The surface this binder covers, on an OmpA family protein from Pseudoxanthomonas, is a loop and the side of a neighboring helix. The loop offers an aspartate, a run of small side chains and exposed backbone, while the helix adds a greasy patch of tryptophan and valine.

Target sequence: MAAADVVDGRSARILFDSGSAVVPADTSARLSGVLGTLSADPGKRVRVSGFHDASGDAAANEALAKQRAEAIQQWLVVNGVAADRITLDKPAQTTGSGDADEARRVDVLVE

Starting binder sequence: MSKPTIIRKIIFVLEQLKLALENYLDALKNGSGDDKKEAKRIFIKNVPRLTGELEDLIKEYLQ

Predicted complex (target, then binder):
């Protein structure tokens, strides 16, 4: 599973702790492929989508999903991706799929 | 790495530290016993790491 993401370099999933928008320690490793792809092709853009698990207060969870996406956006900026190449995508539903550990995430997709 | 780039990274790490502390403070003030335990675990996991990242960036800046 992880090998396909590393080889492709077009997508990454960043997994967060419960209730947290702090950028995880493995973010650099998980986004290294995406950074490489964006560096190699200045015409490509990146879409960043934030999610939460199904537990807790709905309004706080939507704010959390947004905070997670914004944290990853800022991480990309300080790592050299021009802000105008980054789209914060607001999905129709911010509750992530999968179990709680996988639902608490940011999806990053190069287009 | 240029000095302005190092400073931008320092600002980012400081913002992350602030967020981690605010989340823990909120749990201490408003959380259940289980919420406090989880927030403490997350605090212990993240704050020392971010502090180390900040120290490393400051050392790089001073070179």
């Amino acid at each position: 599973m992880a090998a396909a993401d590393v080889v492709d370099g077009r997508s990454a999933r960043i997994l967060f702790d419960s209730g947290s928008a702090v950028v995880p320690a493995d973010t650099s490793a998980r986004l290294s492929g995406v950074l490489g792809t964006l560096s190699a092709d200045p015409g490509k853009r990146v879409r960043v989508s934030g999610f939460h698990d199904a537990s807790g207060d709905a309004a706080a969870n939507e704010a959390l999903a947004k905070q997670r996406a914004e944290a990853i956006q800022q991480w990309l900026v300080v790592n050299g991706v021009a802000a105008d190449r980054i789209t914060l995508d607001k999905p129709a539903q911010t509750t992530g799929s999968g179990d709680a550990d996988e639902a608490r995430r940011v999806d990053v997709l190069v287009e | 790495m240029s000095k302005p780039t190092i400073i931008r990274k320092i600002i980012f790490v400081l913002e992350q530290l602030k967020l981690a502390l605010e989340n823990y403070l909120d749990a201490l003030k408003n959380g259940s016993g289980d919420d406090k335990k989880e927030a403490k675990r997350i605090f212990i996991k993240n704050v020392p790491r971010l502090t180390g990242e900040l120290e490393d960036l400051i050392k790089e800046y001073l070179q």

The binder is a 63-residue miniprotein. Its first helix lays Lys9 and Phe12 against the target's helix, and Gln16 and Leu19 along the loop. Its second helix meets the loop through Arg41, Ile42, Lys45, Asn46 and Arg49.

Each candidate mutates the template, meaning the best design so far, and is compared with it. All structures and effects here come from computation, and none has been measured in the lab.

The first candidate carries K9A and F12Y, and predicted affinity decreases sharply. Alanine hardly reaches the target's Val78, where the lysine rested. Tyrosine stays on the target's Gln74, Trp75 and Val78 but loses its Val23, and the binder's Leu19 comes away from target Val22. Either the shortened side chain or the added hydroxyl could be responsible.

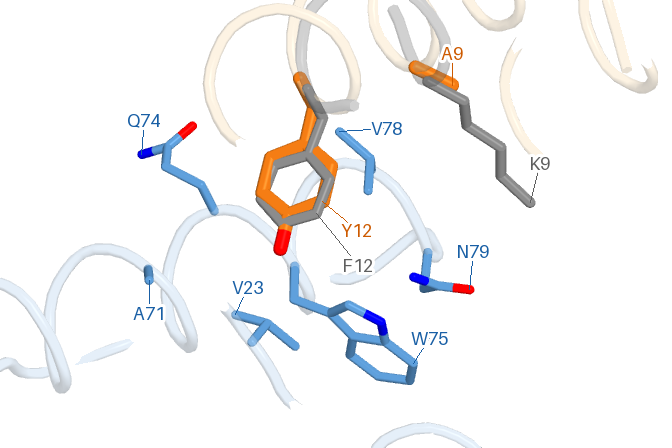
K9A and F12Y beside the target's Val23, Gln74, Trp75 and Val78, with old side chains in gray, new ones in orange and target residues in blue. The close-ups each come from a single predicted structure, whose polar contacts are dashed; some don't hold up in repeat predictions, and the text doesn't count them.

With K9F alone, computed binding goes down. The ring keeps the lysine's contact with target Val78 and also reaches target Asn79, so the contacts don't explain the loss.

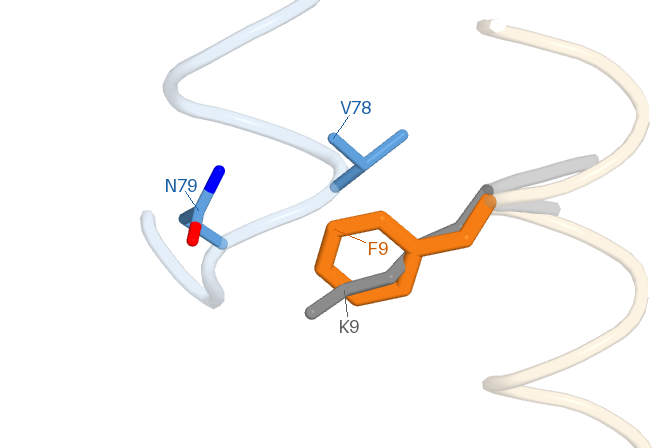
K9F next to the target's Val78 and Asn79.

Next come N23D and D26Y, and the predicted effect is positive. The binder's Asn23 only grazed the loop, whereas Asp23 forms a hydrogen bond to target Ser20. A carboxylate is a good partner for serine, and position 26 has no steady contact before or after, so N23D is the likelier cause, though it isn't isolated. Both mutations enter the template.

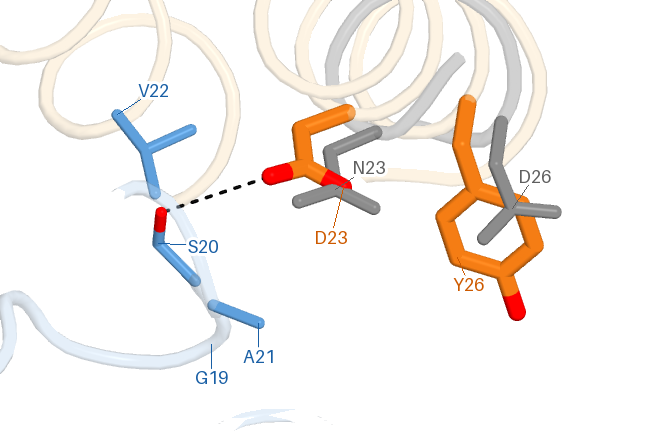
N23D and D26Y, with the target loop from Gly19 to Val22.

N46L and L50F, on the second helix, bring a large predicted loss. Leu46 lies against target Val22 as the asparagine did, and Phe50 turns a glancing contact there into a fuller one. However, the binder's Arg41 and Lys45 lose their salt bridges to target Asp17, perhaps because the extra bulk shifts the helix.

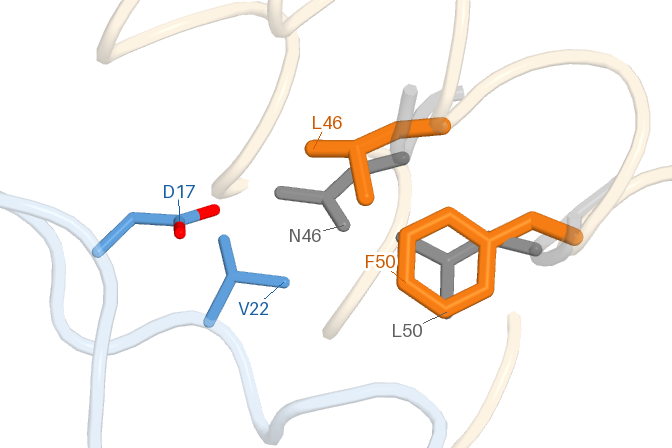
N46L and L50F with the target's Asp17 and Val22.

Pairing A20M with D23V sends computed binding far down. Methionine settles against target Val22, which alanine only brushed, but the new valine cannot hydrogen-bond to target Ser20. The binder's Arg41 and Ile42 also let go of target Asp17, although Lys45 nestles against it.

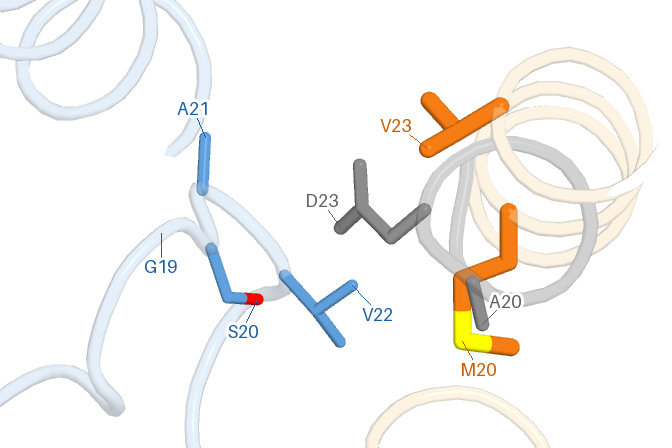
A20M and D23V beside the target's Ser20, Ala21 and Val22.

For F12W with D23Q, the predicted effect is strongly negative. Tryptophan covers the same helical patch and adds target Val23. Glutamine still touches target Ser20, but its hydrogen bond goes to the backbone of target Ala21 instead. The lost serine bond may matter, or the bigger ring may fit less well.

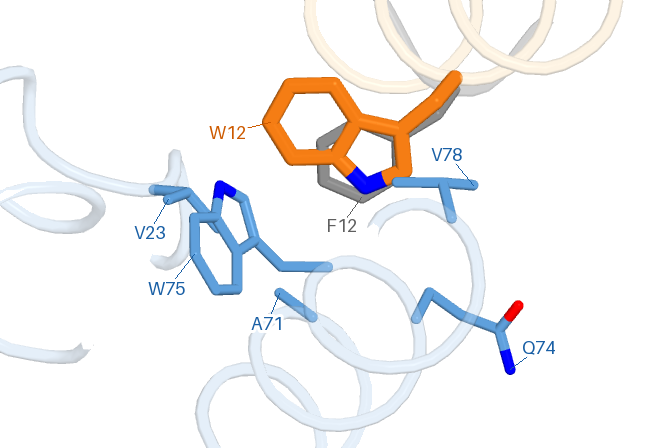
F12W among the target's Val23, Gln74, Trp75 and Val78.

The candidate with Q16Y and I42R shows a steep decrease in predicted affinity. The binder can no longer be placed reliably, so its new contacts are unknown. In the template, Gln16 hydrogen-bonds to the backbone of target Val23 and Ile42 leans on target Asp17, arrangements that longer side chains could plausibly disrupt.

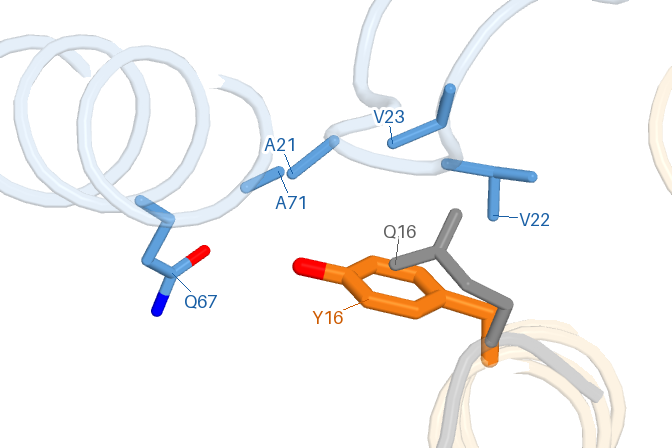
Q16Y with the target's Ala21, Val22, Val23, Gln67 and Ala71.

L19I on its own gives a predicted gain and joins the template. Isoleucine touches the target's Ala21 and Val22 just as leucine did, and the binder's Arg41 actually loses its salt bridge to target Asp17. The contacts offer no clear reason, but a side chain branched nearer the backbone may sit better on this loop.

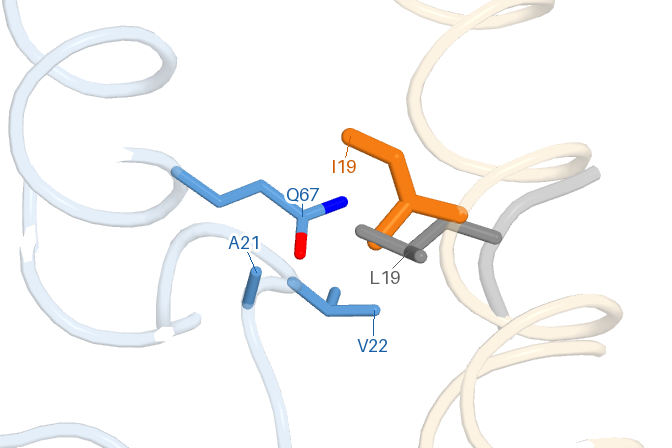
L19I near the target's Ala21, Val22 and Gln67.

Computed binding drops a long way with R8I and R49W. Ile8 gains a closer contact with target Val78. Tryptophan rests on the target's Pro24 and Ala25 but gives up the arginine's hydrogen bond to the backbone of target Val23, while the binder's Asp23 fits less snugly against target Ser20. Added nonpolar contact seems a poor trade for these losses.

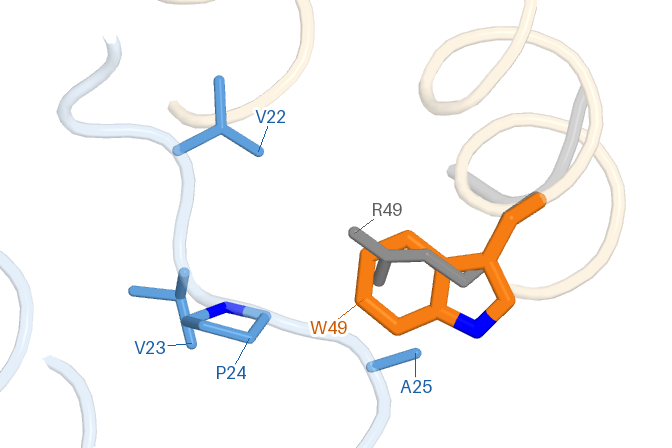
R49W along the target loop from Val22 to Ala25.

I19L, restoring the leucine, comes with E55A, and predicted affinity decreases. Position 55 has no steady contact either way, and position 19 keeps its partners. The binder's Arg41 regains its salt bridge, but its Asp23 loses close contact with target Ser20 and a hydrogen bond to the backbone of target Ala21. This suggests that isoleucine helps by positioning the aspartate one helical turn away.

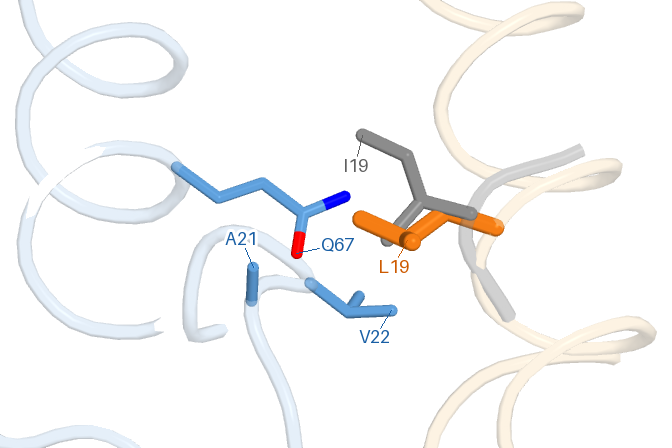
I19L beside the target's Ala21, Val22 and Gln67.

A large predicted loss follows Y26Q and R49Q. Gln49 still reaches target Ala25 but lacks the bond to the backbone of target Val23, the same one that tryptophan gave up. Position 26 also loses a faint contact with target Ala60, and the binder's Lys9 leaves target Val78.

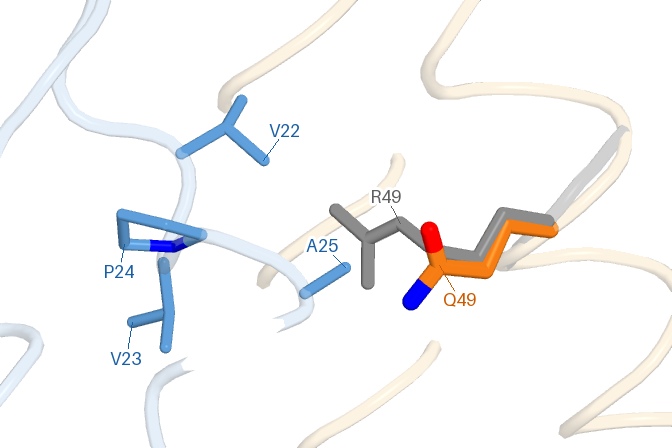
R49Q with the target's Val22, Val23, Pro24 and Ala25.

F12G and K45E together have a strongly negative predicted effect, and no dependable model of the complex emerges. Glycine removes the ring that covered the helical patch, and glutamate puts a negative charge where lysine paired with target Asp17. Either could unseat the binder.

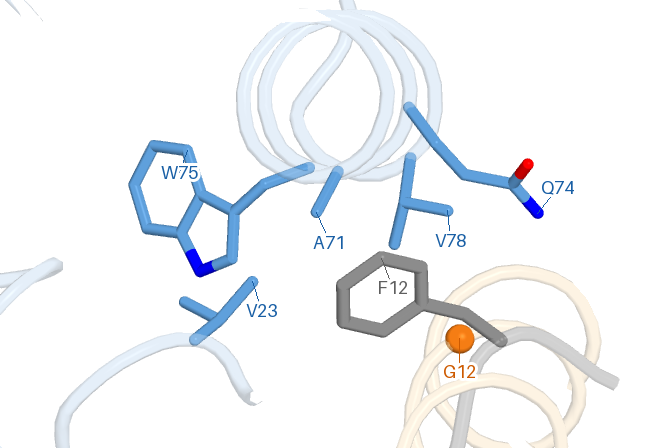
F12G with the target's Val23, Gln74, Trp75 and Val78.

With F12L and K45N at the same positions, computed binding again falls steeply. Leucine holds the target's Trp75 and Val78 but misses its Gln74, and the short, neutral asparagine loses the salt bridge to target Asp17. Their shares of the loss can't be separated.

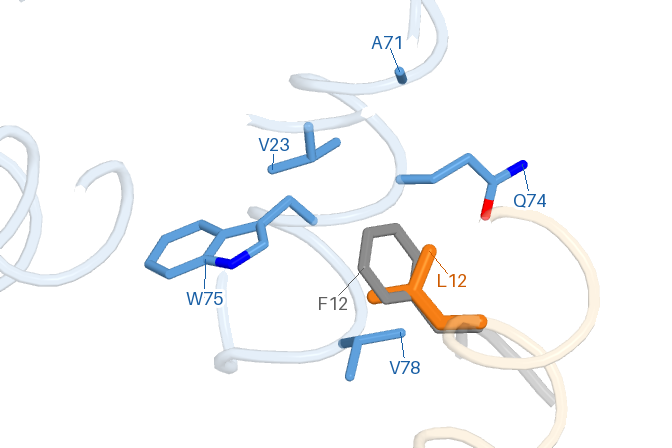
F12L facing the target's Gln74, Trp75 and Val78.

Predicted affinity decreases greatly with D23L and I42Y. Tyrosine keeps the isoleucine's contact with target Asp17. Leucine touches target Ser20 but cannot make the aspartate's hydrogen bonds, and the binder's Ile19 slips off target Ala21. Mere contact with this end of the loop appears insufficient.

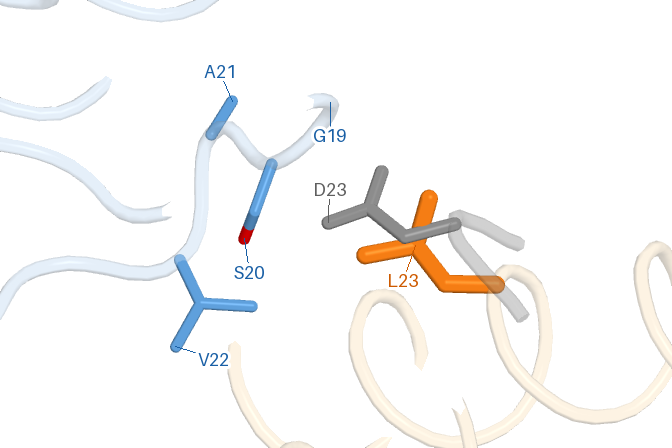
D23L beside the target's Gly19, Ser20 and Ala21.

Combining K9M with I19L produces a large predicted loss. Methionine only skims the target's Val78 and Asn79. Leu19 keeps the same partners and Arg41 recovers its salt bridge, but the binder's Asp23 loses its hold on the target's Ser20 and Ala21, again hinting that binder positions 19 and 23 are coupled.

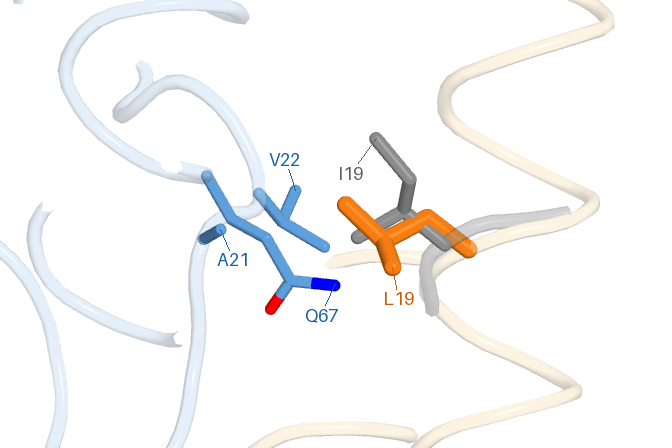
I19L with the target's Ala21, Val22 and Gln67.

With K36R and P48K, computed binding goes up, and both mutations pass into the template. Neither position has steady contact with the target before or after, so the contacts are no guide. Proline tends to disrupt helices, and replacing it may steady the stretch carrying Lys45 and Arg49, but neither mutation is tested alone.

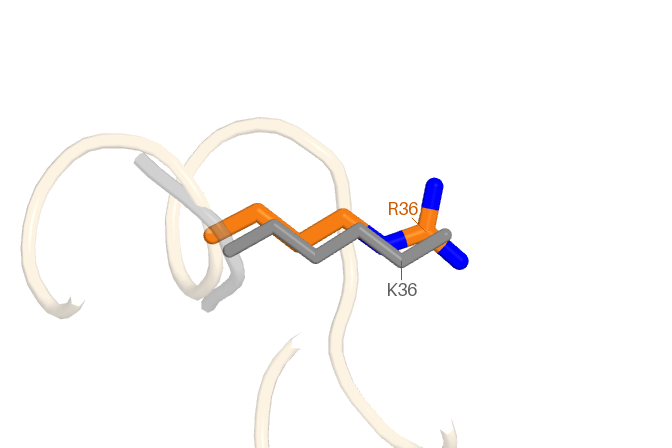
K36R, with no target residue near enough to be shown.

R8I and Y26F leave predicted affinity essentially unchanged, so the template stays as it is. Ile8 sits more firmly on target Val78 than arginine did, and Phe26 grazes target Ala60 like the tyrosine. This points to R49W as the likelier cause of the earlier loss involving R8I.

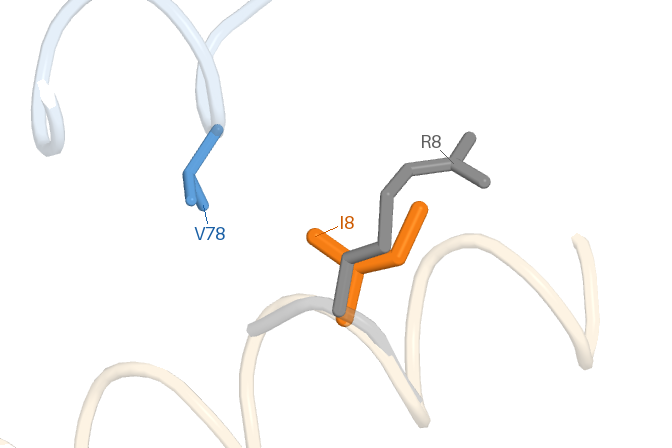
R8I next to the target's Val78.

The best design overall carries L19I, N23D, D26Y, K36R and P48K. It shows a large predicted gain over the start, and its interface is modelled with confidence.

Final binder sequence: MSKPTIIRKIIFVLEQLKIALEDYLYALKNGSGDDRKEAKRIFIKNVKRLTGELEDLIKEYLQ

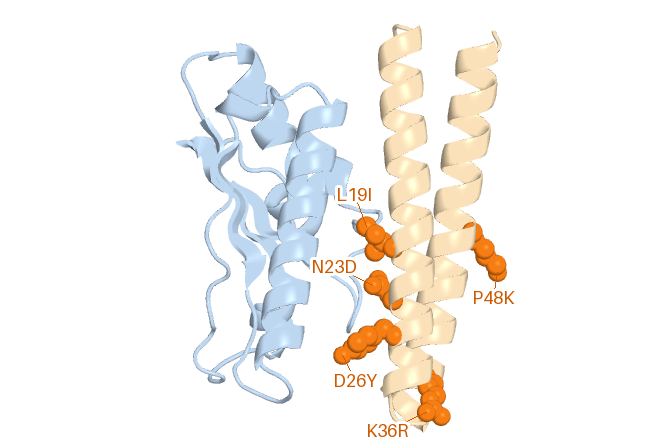
The final complex, with the target in pale blue, the binder in pale orange and side chains that differ from the start as orange spheres.

On the target's helix, the predictions favor phenylalanine at binder position 12, covering target Gln74, Trp75 and Val78, with lysine beside it at position 9. Along the loop they favor polar side chains that can hydrogen-bond: the binder's Gln16 and Arg49 to the backbone of target Val23, and its Asp23 to target Ser20 and the backbone of target Ala21. Isoleucine is preferred to leucine at binder position 19, and the binder's Asn46 remains against target Val22. At target Asp17, the favored design keeps Ile42 and the positive charge of Lys45, while the salt bridge from Arg41 appears dispensable. A second helix free of proline may also help.

The predictions argue against hydrophobic replacements for the hydrogen-bonding residues, resizing the ring at position 12, and removing the charge at position 45, though most of this evidence comes from paired mutations. Extra nonpolar contact repeatedly fails to raise computed binding, so the better bet is to preserve the polar fit to the loop.